Step-by-Step Replacements in a Minibinder Against Thiamine Pyrophosphokinase

The target is thiamine pyrophosphokinase from Sphingobacterium; the sequence shown may be one domain of it.

Target sequence: MSSHHIVRENQEPALLVEDFAALSEEYLGQLLEWSPTIITSLENLDYFLTRDIKVDILYGVEKISEAQEEIKYLPRTANFWKDTLAYLVENKYKAVNIMAHALQEDFLIAAEAINSVVFVKNVRYVIVRSRYEKWKTAGQKMFIDPAQVKSFNGLKYISDTIFEVEQEGFVHIEMNSDKFIFVGEEI

Starting minibinder, the first reference: SDREAIYREFHRKKREFIREYGRGSTREERRRFNSDLWRELRRRFPDASDDLWEEVQLHMINERIR

The predicted pose of the binder on its target:
Amino acid sequence: MSSHHIVRENQEPALLVEDFAALSEEYLGQLLEWSPTIITSLENLDYFLTRDIKVDILYGVEKISEAQEEIKYLPRTANFWKDTLAYLVENKYKAVNIMAHALQEDFLIAAEAINSVVFVKNVRYVIVRSRYEKWKTAGQKMFIDPAQVKSFNGLKYISDTIFEVEQEGFVHIEMNSDKFIFVGEEI
Amino acid sequence: SDREAIYREFHRKKREFIREYGRGSTREERRRFNSDLWRELRRRFPDASDDLWEEVQLHMINERIR
Repeated sequence: MSSHHIVRENQEPALLVEDFAALSEEYLGQLLEWSPTIITSLENLDYFLTRDIKVDILYGVEKISEAQEEIKYLPRTANFWKDTLAYLVENKYKAVNIMAHALQEDFLIAAEAINSVVFVKNVRYVIVRSRYEKWKTAGQKMFIDPAQVKSFNGLKYISDTIFEVEQEGFVHIEMNSDKFIFVGEEI
Repeated sequence: SDREAIYREFHRKKREFIREYGRGSTREERRRFNSDLWRELRRRFPDASDDLWEEVQLHMINERIR
């Protein structure tokens, strides 16, 4: 079937882990069920080891003797985000899930080359330009800077950055510019 | 349209699977569900374009977290 080769040509999305507060343990468990390539730093390694979860790449440290034989070590050249995202693009990953403490400009810079979903404080952020269109369930909250919104359909504005899906169906948002921006979705 | 119908059917089946299996489903059951649903959608909407199926497939991947 032609559609299978289109998507299945891509590797499973990688998982970059900075901050475990980005997702509940339940939702992180759902991501882990797909056996993603995991990239993290030394301070996060014990979380995975105590759960028998293999970490594939450790950032910013030299080889740890006797740790795990199969861990790859990614040296620090700039910062966690620039270096790990560059690694994924260079190794032909088409998608990545990011668990971060905060939204970063580096995620927007990488958006041209890799499909990124960013989790911060239990909110799912997608990166879009010009417009957003997605099938949503009624009552779900969305978090968008209203100054960047030209028009919207399928949502009602609540306050601040908060919008709410009016009914099940496609939500449509037209943006003021063609720059990459974050659109937050309630999980 | 076929696009709206496909998305509505995907979400309907996802809710049905969650109701039936709850927290007790295995990884293999979820893989089979996704594979069977993909095949069924392709069968029910034979005239939908390749571009639409690429879009739908990415949506299905992205919706694996509730």

Every structure and every outcome described here was computed by a model, not measured in an experiment.

1. The first step made two replacements in the starting design, R30N in helix 2 and E63L in the loop after helix 3. It seems that the pair, placed in the reference, was unfavorable to predicted binding. Arg30 had formed a salt bridge with the target's Glu33, and Glu63 one with the target's Lys134. Neither Asn30 nor Leu63 kept a lasting contact. Both new side chains are uncharged, so the loss of two charge pairs probably contributed, though the step cannot divide the blame. The starting design remained the reference.

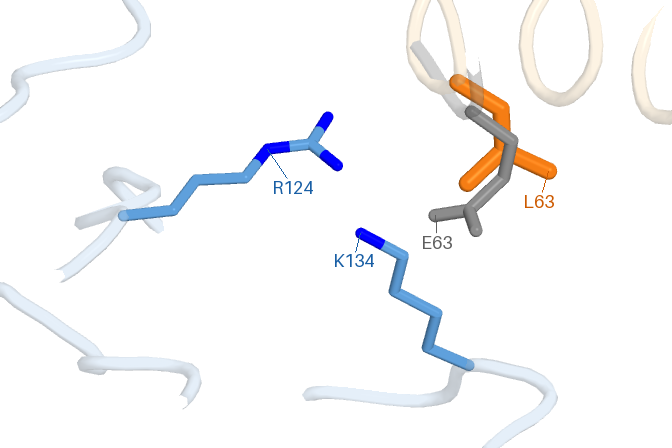
Close-up of E63L, with the old side chain in gray, the new one in orange and the target's Arg124 and Lys134 in blue. Throughout, dashed lines are the polar contacts of just the one model drawn; the text counts only contacts that most of the models share.

2. The second step made one replacement, I65F, in the loop near the binder's C-terminus. Where I65F was made, the binder's predicted affinity climbed. Ile65 had packed against the target's Tyr27, Leu31 and Phe119, whereas the side chain of Phe65 came only marginally near Gln30. The binder also shifted: Arg64 now packed on Tyr27 but gave up its salt bridge with Glu12 and its packing on Trp34, and the backbone hydrogen bond from Asn62 to Arg124 disappeared. The listed contacts do not explain the gain. The design with Phe65 became the reference.

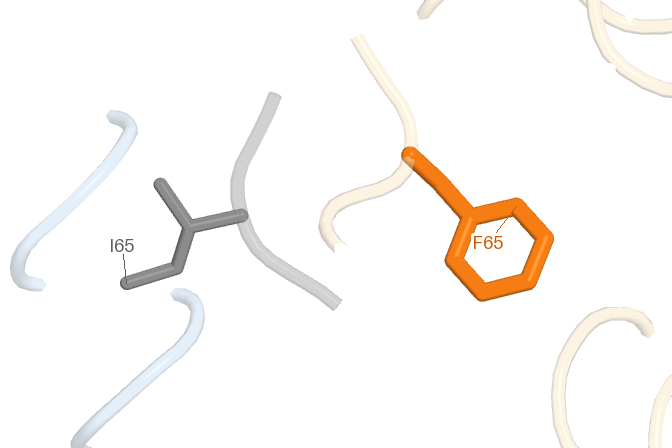
Close-up of I65F, with the old binder laid onto the new pose; no target residue is close enough to be drawn.

3. The third step combined I61K and N62D, near the end of helix 3, with R64H in the loop. In silico, the affinity of the I61K, N62D, R64H variant improved over the reference. Position 61 touched nothing lasting before or after. Asn62 had also been idle, but Asp62 formed salt bridges with the target's Arg124 and Lys134. Arg64 had hydrogen-bonded to Gln30 and the backbone of Tyr27 while packing on both residues; His64 hydrogen-bonded to Tyr27 and packed on Tyr27 and Leu31. After a shift in pose, Arg66 also reached Ile187. The new negative charge facing two positive residues may have helped, but the three replacements were not separated. All three were carried forward.

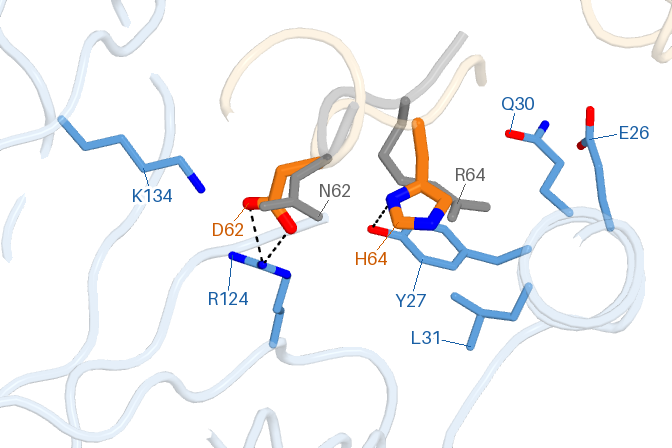
Close-up of R64H and N62D, with the target's Glu26, Tyr27, Gln30, Leu31, Arg124 and Lys134.

4. The fourth step joined R23Q, just before helix 2, with R30Q in helix 2 and F65P in the loop. With R23Q, R30Q and F65P together, predicted binding came out weaker than for the reference. Arg23 had paired with the target's Glu26, and Arg30 with Glu33 while packing on Gln30; neither glutamine held a lasting contact. Pro65 packed on Tyr27 and exchanged a backbone hydrogen bond to Gln30 for one to Trp34. The pose moved, and Arg66 lost Ile187. Glutamine is polar but uncharged, so it could not replace the arginines' salt bridges, a likely part of the decline. The reference was unchanged.

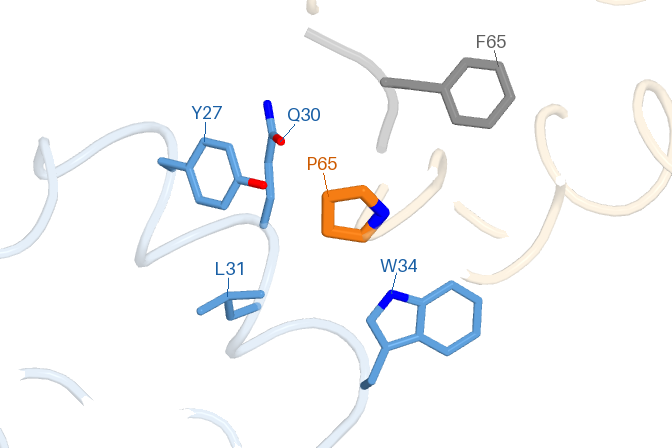
Close-up of F65P, with the old binder laid onto the new pose and the target's Tyr27, Gln30, Leu31 and Trp34.

5. The fifth step tried E29Q in helix 2. When E29Q was introduced, what the model showed was steady binding, about level with the reference. Neither Glu29 nor Gln29 had a lasting target contact, which is consistent with a small effect. Elsewhere, Lys61 picked up a salt bridge with the target's Glu12, without a visible benefit to the prediction. Glu29 was kept.

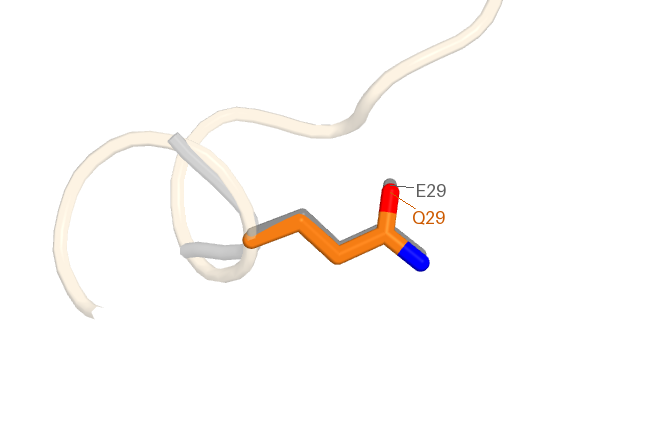
Close-up of E29Q; no target residue is close enough to be drawn.

6. The sixth step brought together R8I in helix 1, R23H before helix 2 and D62Y in helix 3. It seems that this trio, placed in the reference, was unfavorable to predicted binding. Arg8 had packed on the target's Trp135 and paired with Glu168; Ile8 kept only the packing. His23 scarcely met Glu26, where Arg23 had formed a salt bridge. Tyr62 packed on Pro13 in place of Asp62's salt bridges with Arg124 and Lys134. Lost charge pairing is a plausible common cause, but no single replacement can be held responsible. The reference stood.

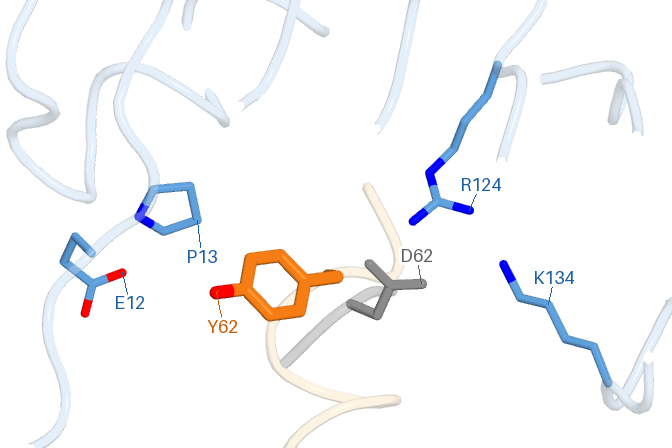
Close-up of D62Y, with the target's Glu12, Pro13, Arg124 and Lys134.

7. The seventh step paired K61N in helix 3 with H64R in the loop. Where K61N and H64R were made, the binder's predicted affinity was preserved, about equal to the reference. Neither Lys61 nor Asn61 had a lasting contact. Arg64 still packed on the target's Tyr27 but lost the hydrogen bond to it and the packing on Leu31 that His64 had provided. Arg66 also let go of Ile187. Keeping the packing on Tyr27 may have been enough at position 64. Lys61 and His64 were retained.

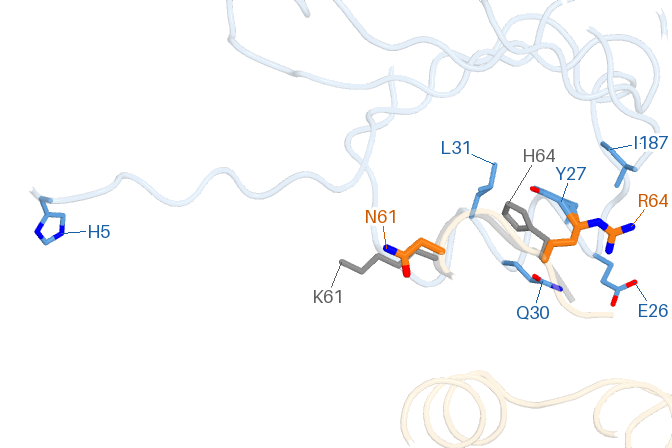
Close-up of H64R and K61N, with the target's His5, Glu26, Tyr27, Gln30, Leu31 and Ile187.

8. The eighth step combined Y7H in helix 1 with M60I in helix 3. In silico, the affinity of the Y7H, M60I variant declined greatly relative to the reference. His7 still packed on the target's Trp135 and Phe170, as Tyr7 had, and position 60 made no lasting contact either way. In the shifted pose, Arg8 lost Glu168, Arg30 its packing on Gln30, and His64 its packing on Tyr27, while Arg27 gained packing on Trp34 and Glu63 gained backbone hydrogen bonds to Arg124 and Lys134. Histidine's smaller, more polar ring may suit this aromatic site less well. The reference was unchanged.

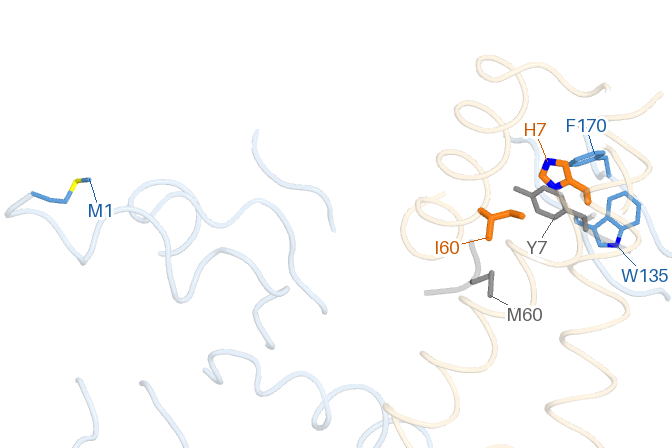
Close-up of Y7H and M60I, with the target's Met1, Trp135 and Phe170.

9. The ninth step tried Q57F in helix 3. With Q57F, predicted binding came out about equal to the reference. Gln57 had only grazed the target's His4, and Phe57 found no lasting contact, so little was at stake locally. The pose shifted and Lys61 again paired with Glu12. Gln57 was kept.

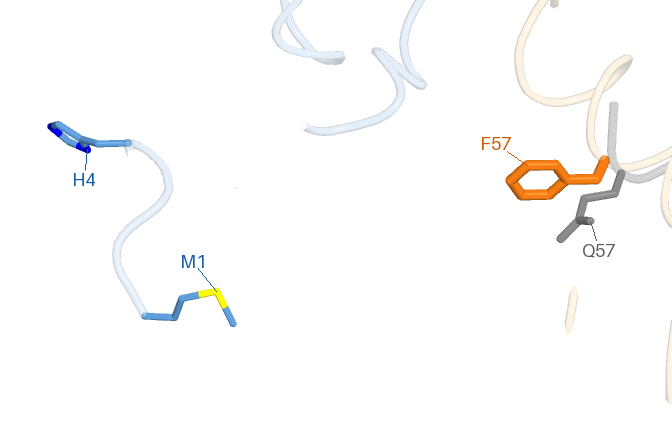
Close-up of Q57F, with the target's Met1 and His4.

10. The tenth step joined H11K in helix 1 with R30L in helix 2. When H11K and R30L were introduced, what the model showed was much looser binding. Lys11 still packed on the target's Trp135, as His11 had. Leu30 packed on Trp34 but gave up Arg30's salt bridge with Glu33 and packing on Gln30. The pose shifted, and Arg8 lost Glu168 while His64 lost Tyr27. An uncharged leucine cannot pair with Glu33, which may explain part of the drop. The reference stood.

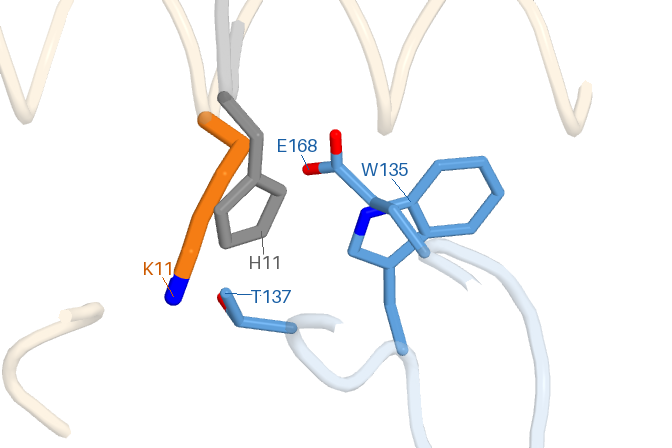
Close-up of H11K, with the target's Trp135, Thr137 and Glu168.

11. The eleventh step made I18M in helix 1 and R27F in helix 2. It seems that I18M with R27F, placed in the reference, was favorable to predicted binding. Position 18 had no lasting contact before or after. Arg27 had packed on the target's Glu33 and hydrogen-bonded to its backbone; Phe27 gave up that bond but packed on both Glu33 and Trp34. Lys61 also gained a salt bridge with Glu12. Aromatic packing against Trp34 is a reasonable explanation, though I18M was not tested alone. Both replacements entered the reference.

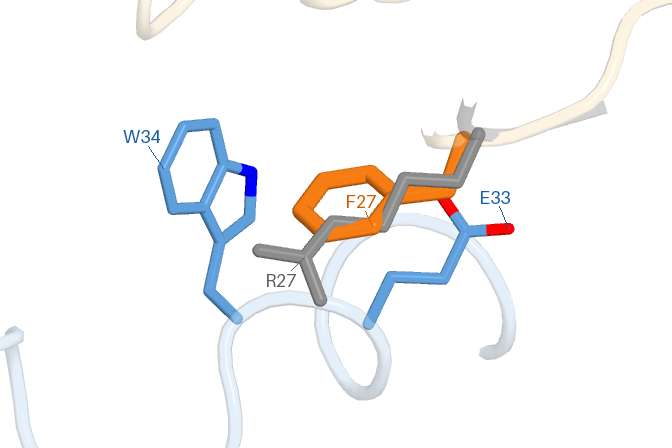
Close-up of R27F, with the target's Glu33 and Trp34.

12. The twelfth step put F27W and R30V into helix 2. Where F27W and R30V were made, the binder's predicted affinity slipped. Trp27 packed on the target's Gln30 and Glu33 and hydrogen-bonded to Glu33, but no longer packed on Trp34. Val30 made no lasting contact, ending Arg30's salt bridge with Glu33. The pose shifted, His64 lost its packing on Gln30, and Glu63 gained a backbone hydrogen bond to that residue. The missing charge at position 30 is a likely contributor. Phe27 and Arg30 were kept.

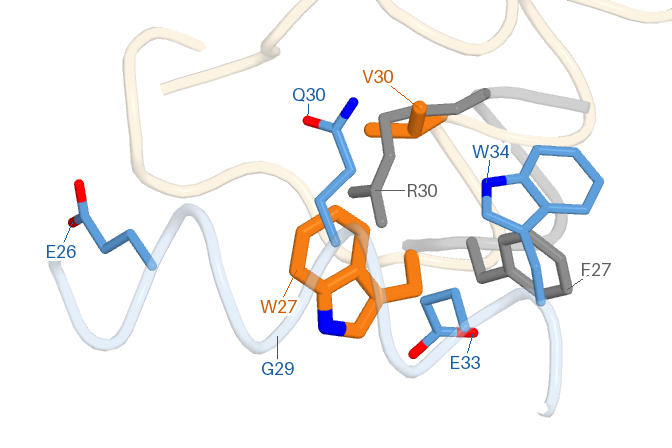
Close-up of F27W and R30V, with the target's Glu26, Gly29, Gln30, Glu33 and Trp34.

13. The thirteenth step paired Y7F in helix 1 with H64W in the loop. In silico, the affinity of the Y7F, H64W variant declined greatly relative to the reference. Phe7 packed on the target's Trp135 and Phe170 just as Tyr7 had. Trp64 made only slight contact with Gln30, whereas His64 had packed on Tyr27 and Gln30. With the shift, Asp62 paired with Lys134 and Phe65 packed on Trp34 but lost its backbone hydrogen bond to Gln30. The poor fit of the bulkier Trp64 may have contributed. The reference was unchanged.

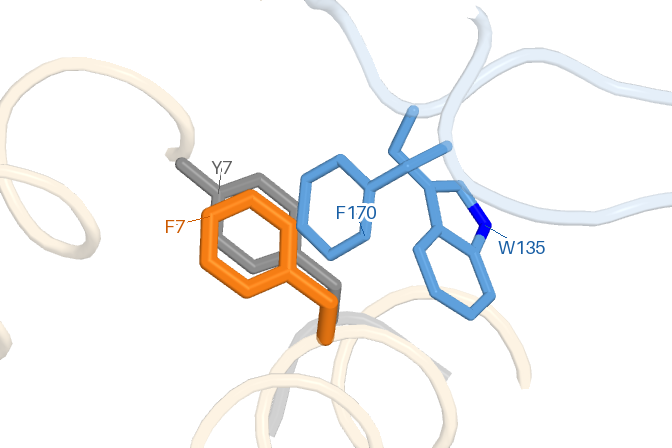
Close-up of Y7F, with the target's Trp135 and Phe170.

14. The fourteenth step combined R8E in helix 1 with F27R in helix 2. With R8E and F27R, predicted binding came out weaker than for the reference. Glu8 still packed on the target's Trp135. Arg27 regained the hydrogen bond to the backbone of Glu33 and packed on that residue, but lost Phe27's packing on Trp34. That lost aromatic contact probably mattered, although R8E also reversed a charge. Arg8 and Phe27 stayed.

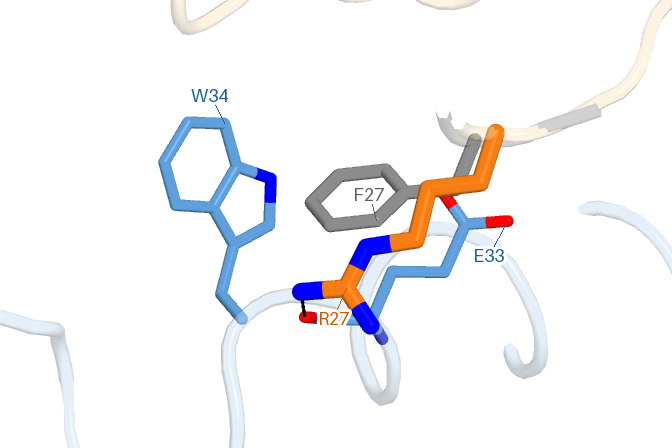
Close-up of F27R, with the target's Glu33 and Trp34.

15. The fifteenth step made R3M and Y7W in helix 1 and K61R in helix 3. When R3M, Y7W and K61R were introduced, what the model showed was much looser binding. In the reference, Arg3 paired with the target's Glu133 and packed on Phe170, Tyr7 packed on Trp135 and Phe170, and Lys61 paired with Glu12 and packed on Trp34. The model could not place the variant reliably, so its new contacts cannot be read and the cause remains open. The reference was kept.

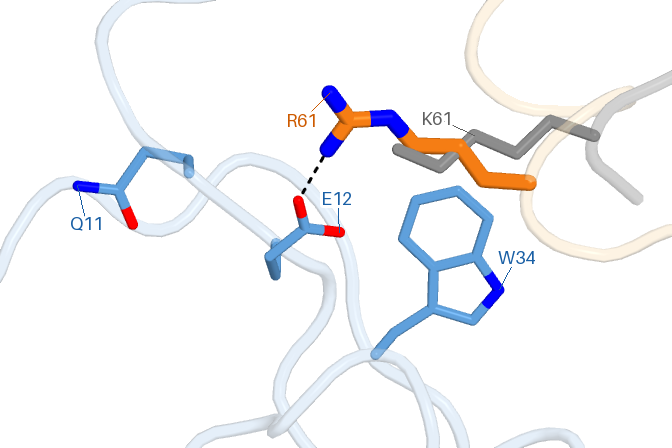
Close-up of K61R, with the target's Gln11, Glu12 and Trp34.

The best design of the series was therefore the one from the eleventh step, predicted to bind far better than the starting design. It carries I18M, R27F, I61K, N62D, R64H and I65F.

Best design: SDREAIYREFHRKKREFMREYGRGSTFEERRRFNSDLWRELRRRFPDASDDLWEEVQLHMKDEHFR

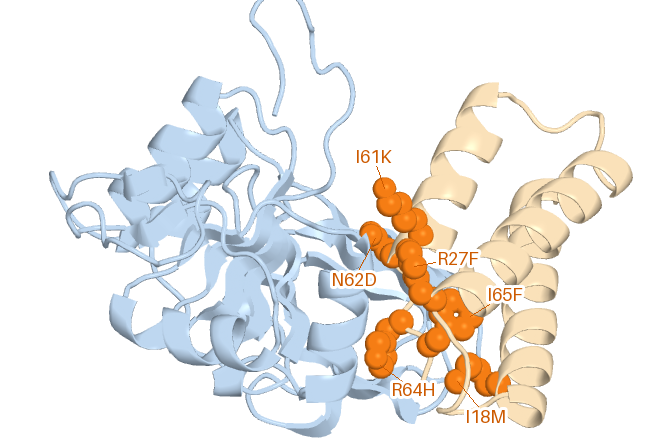
The whole final complex, with the target in pale blue, the binder in pale orange and the side chains that differ from the start as orange spheres.

Taken together, the predictions favor a binder that matches two kinds of surface on this target. On the helix 1 side, Tyr7 packs on the target's Trp135 and Phe170, and His, Phe and Trp there all accompanied large predicted losses. Keeping Tyr7 is the safest course, although each was tested with other replacements and the contacts do not show why tyrosine is preferred. Around it, Arg3 and Arg15 pair with Glu133 and Glu168, while Arg8 and His11 pack on Trp135.

On the helix 2 side, position 30 calls for a positive charge facing Glu33: Asn, Gln, Leu and Val each lost that salt bridge in steps that weakened predicted binding. Position 27 appears to suit phenylalanine, which packs on Trp34; Arg and Trp there did not keep that packing.

Near the C-terminus, His64 and Arg64 both appear workable against Tyr27, while tryptophan is doubtful. Phe65 was favored over Ile65, for reasons the contacts leave unclear, and proline there is unproven. Lys61 can reach Glu12, but that contact alone brought no clear gain. Asp62 is a reasonable choice near Arg124 and Lys134, though its salt bridges are not a steady feature of the best design. Above all, the predictions advise against giving up positive charges that face the target's glutamates, and against disturbing Tyr7.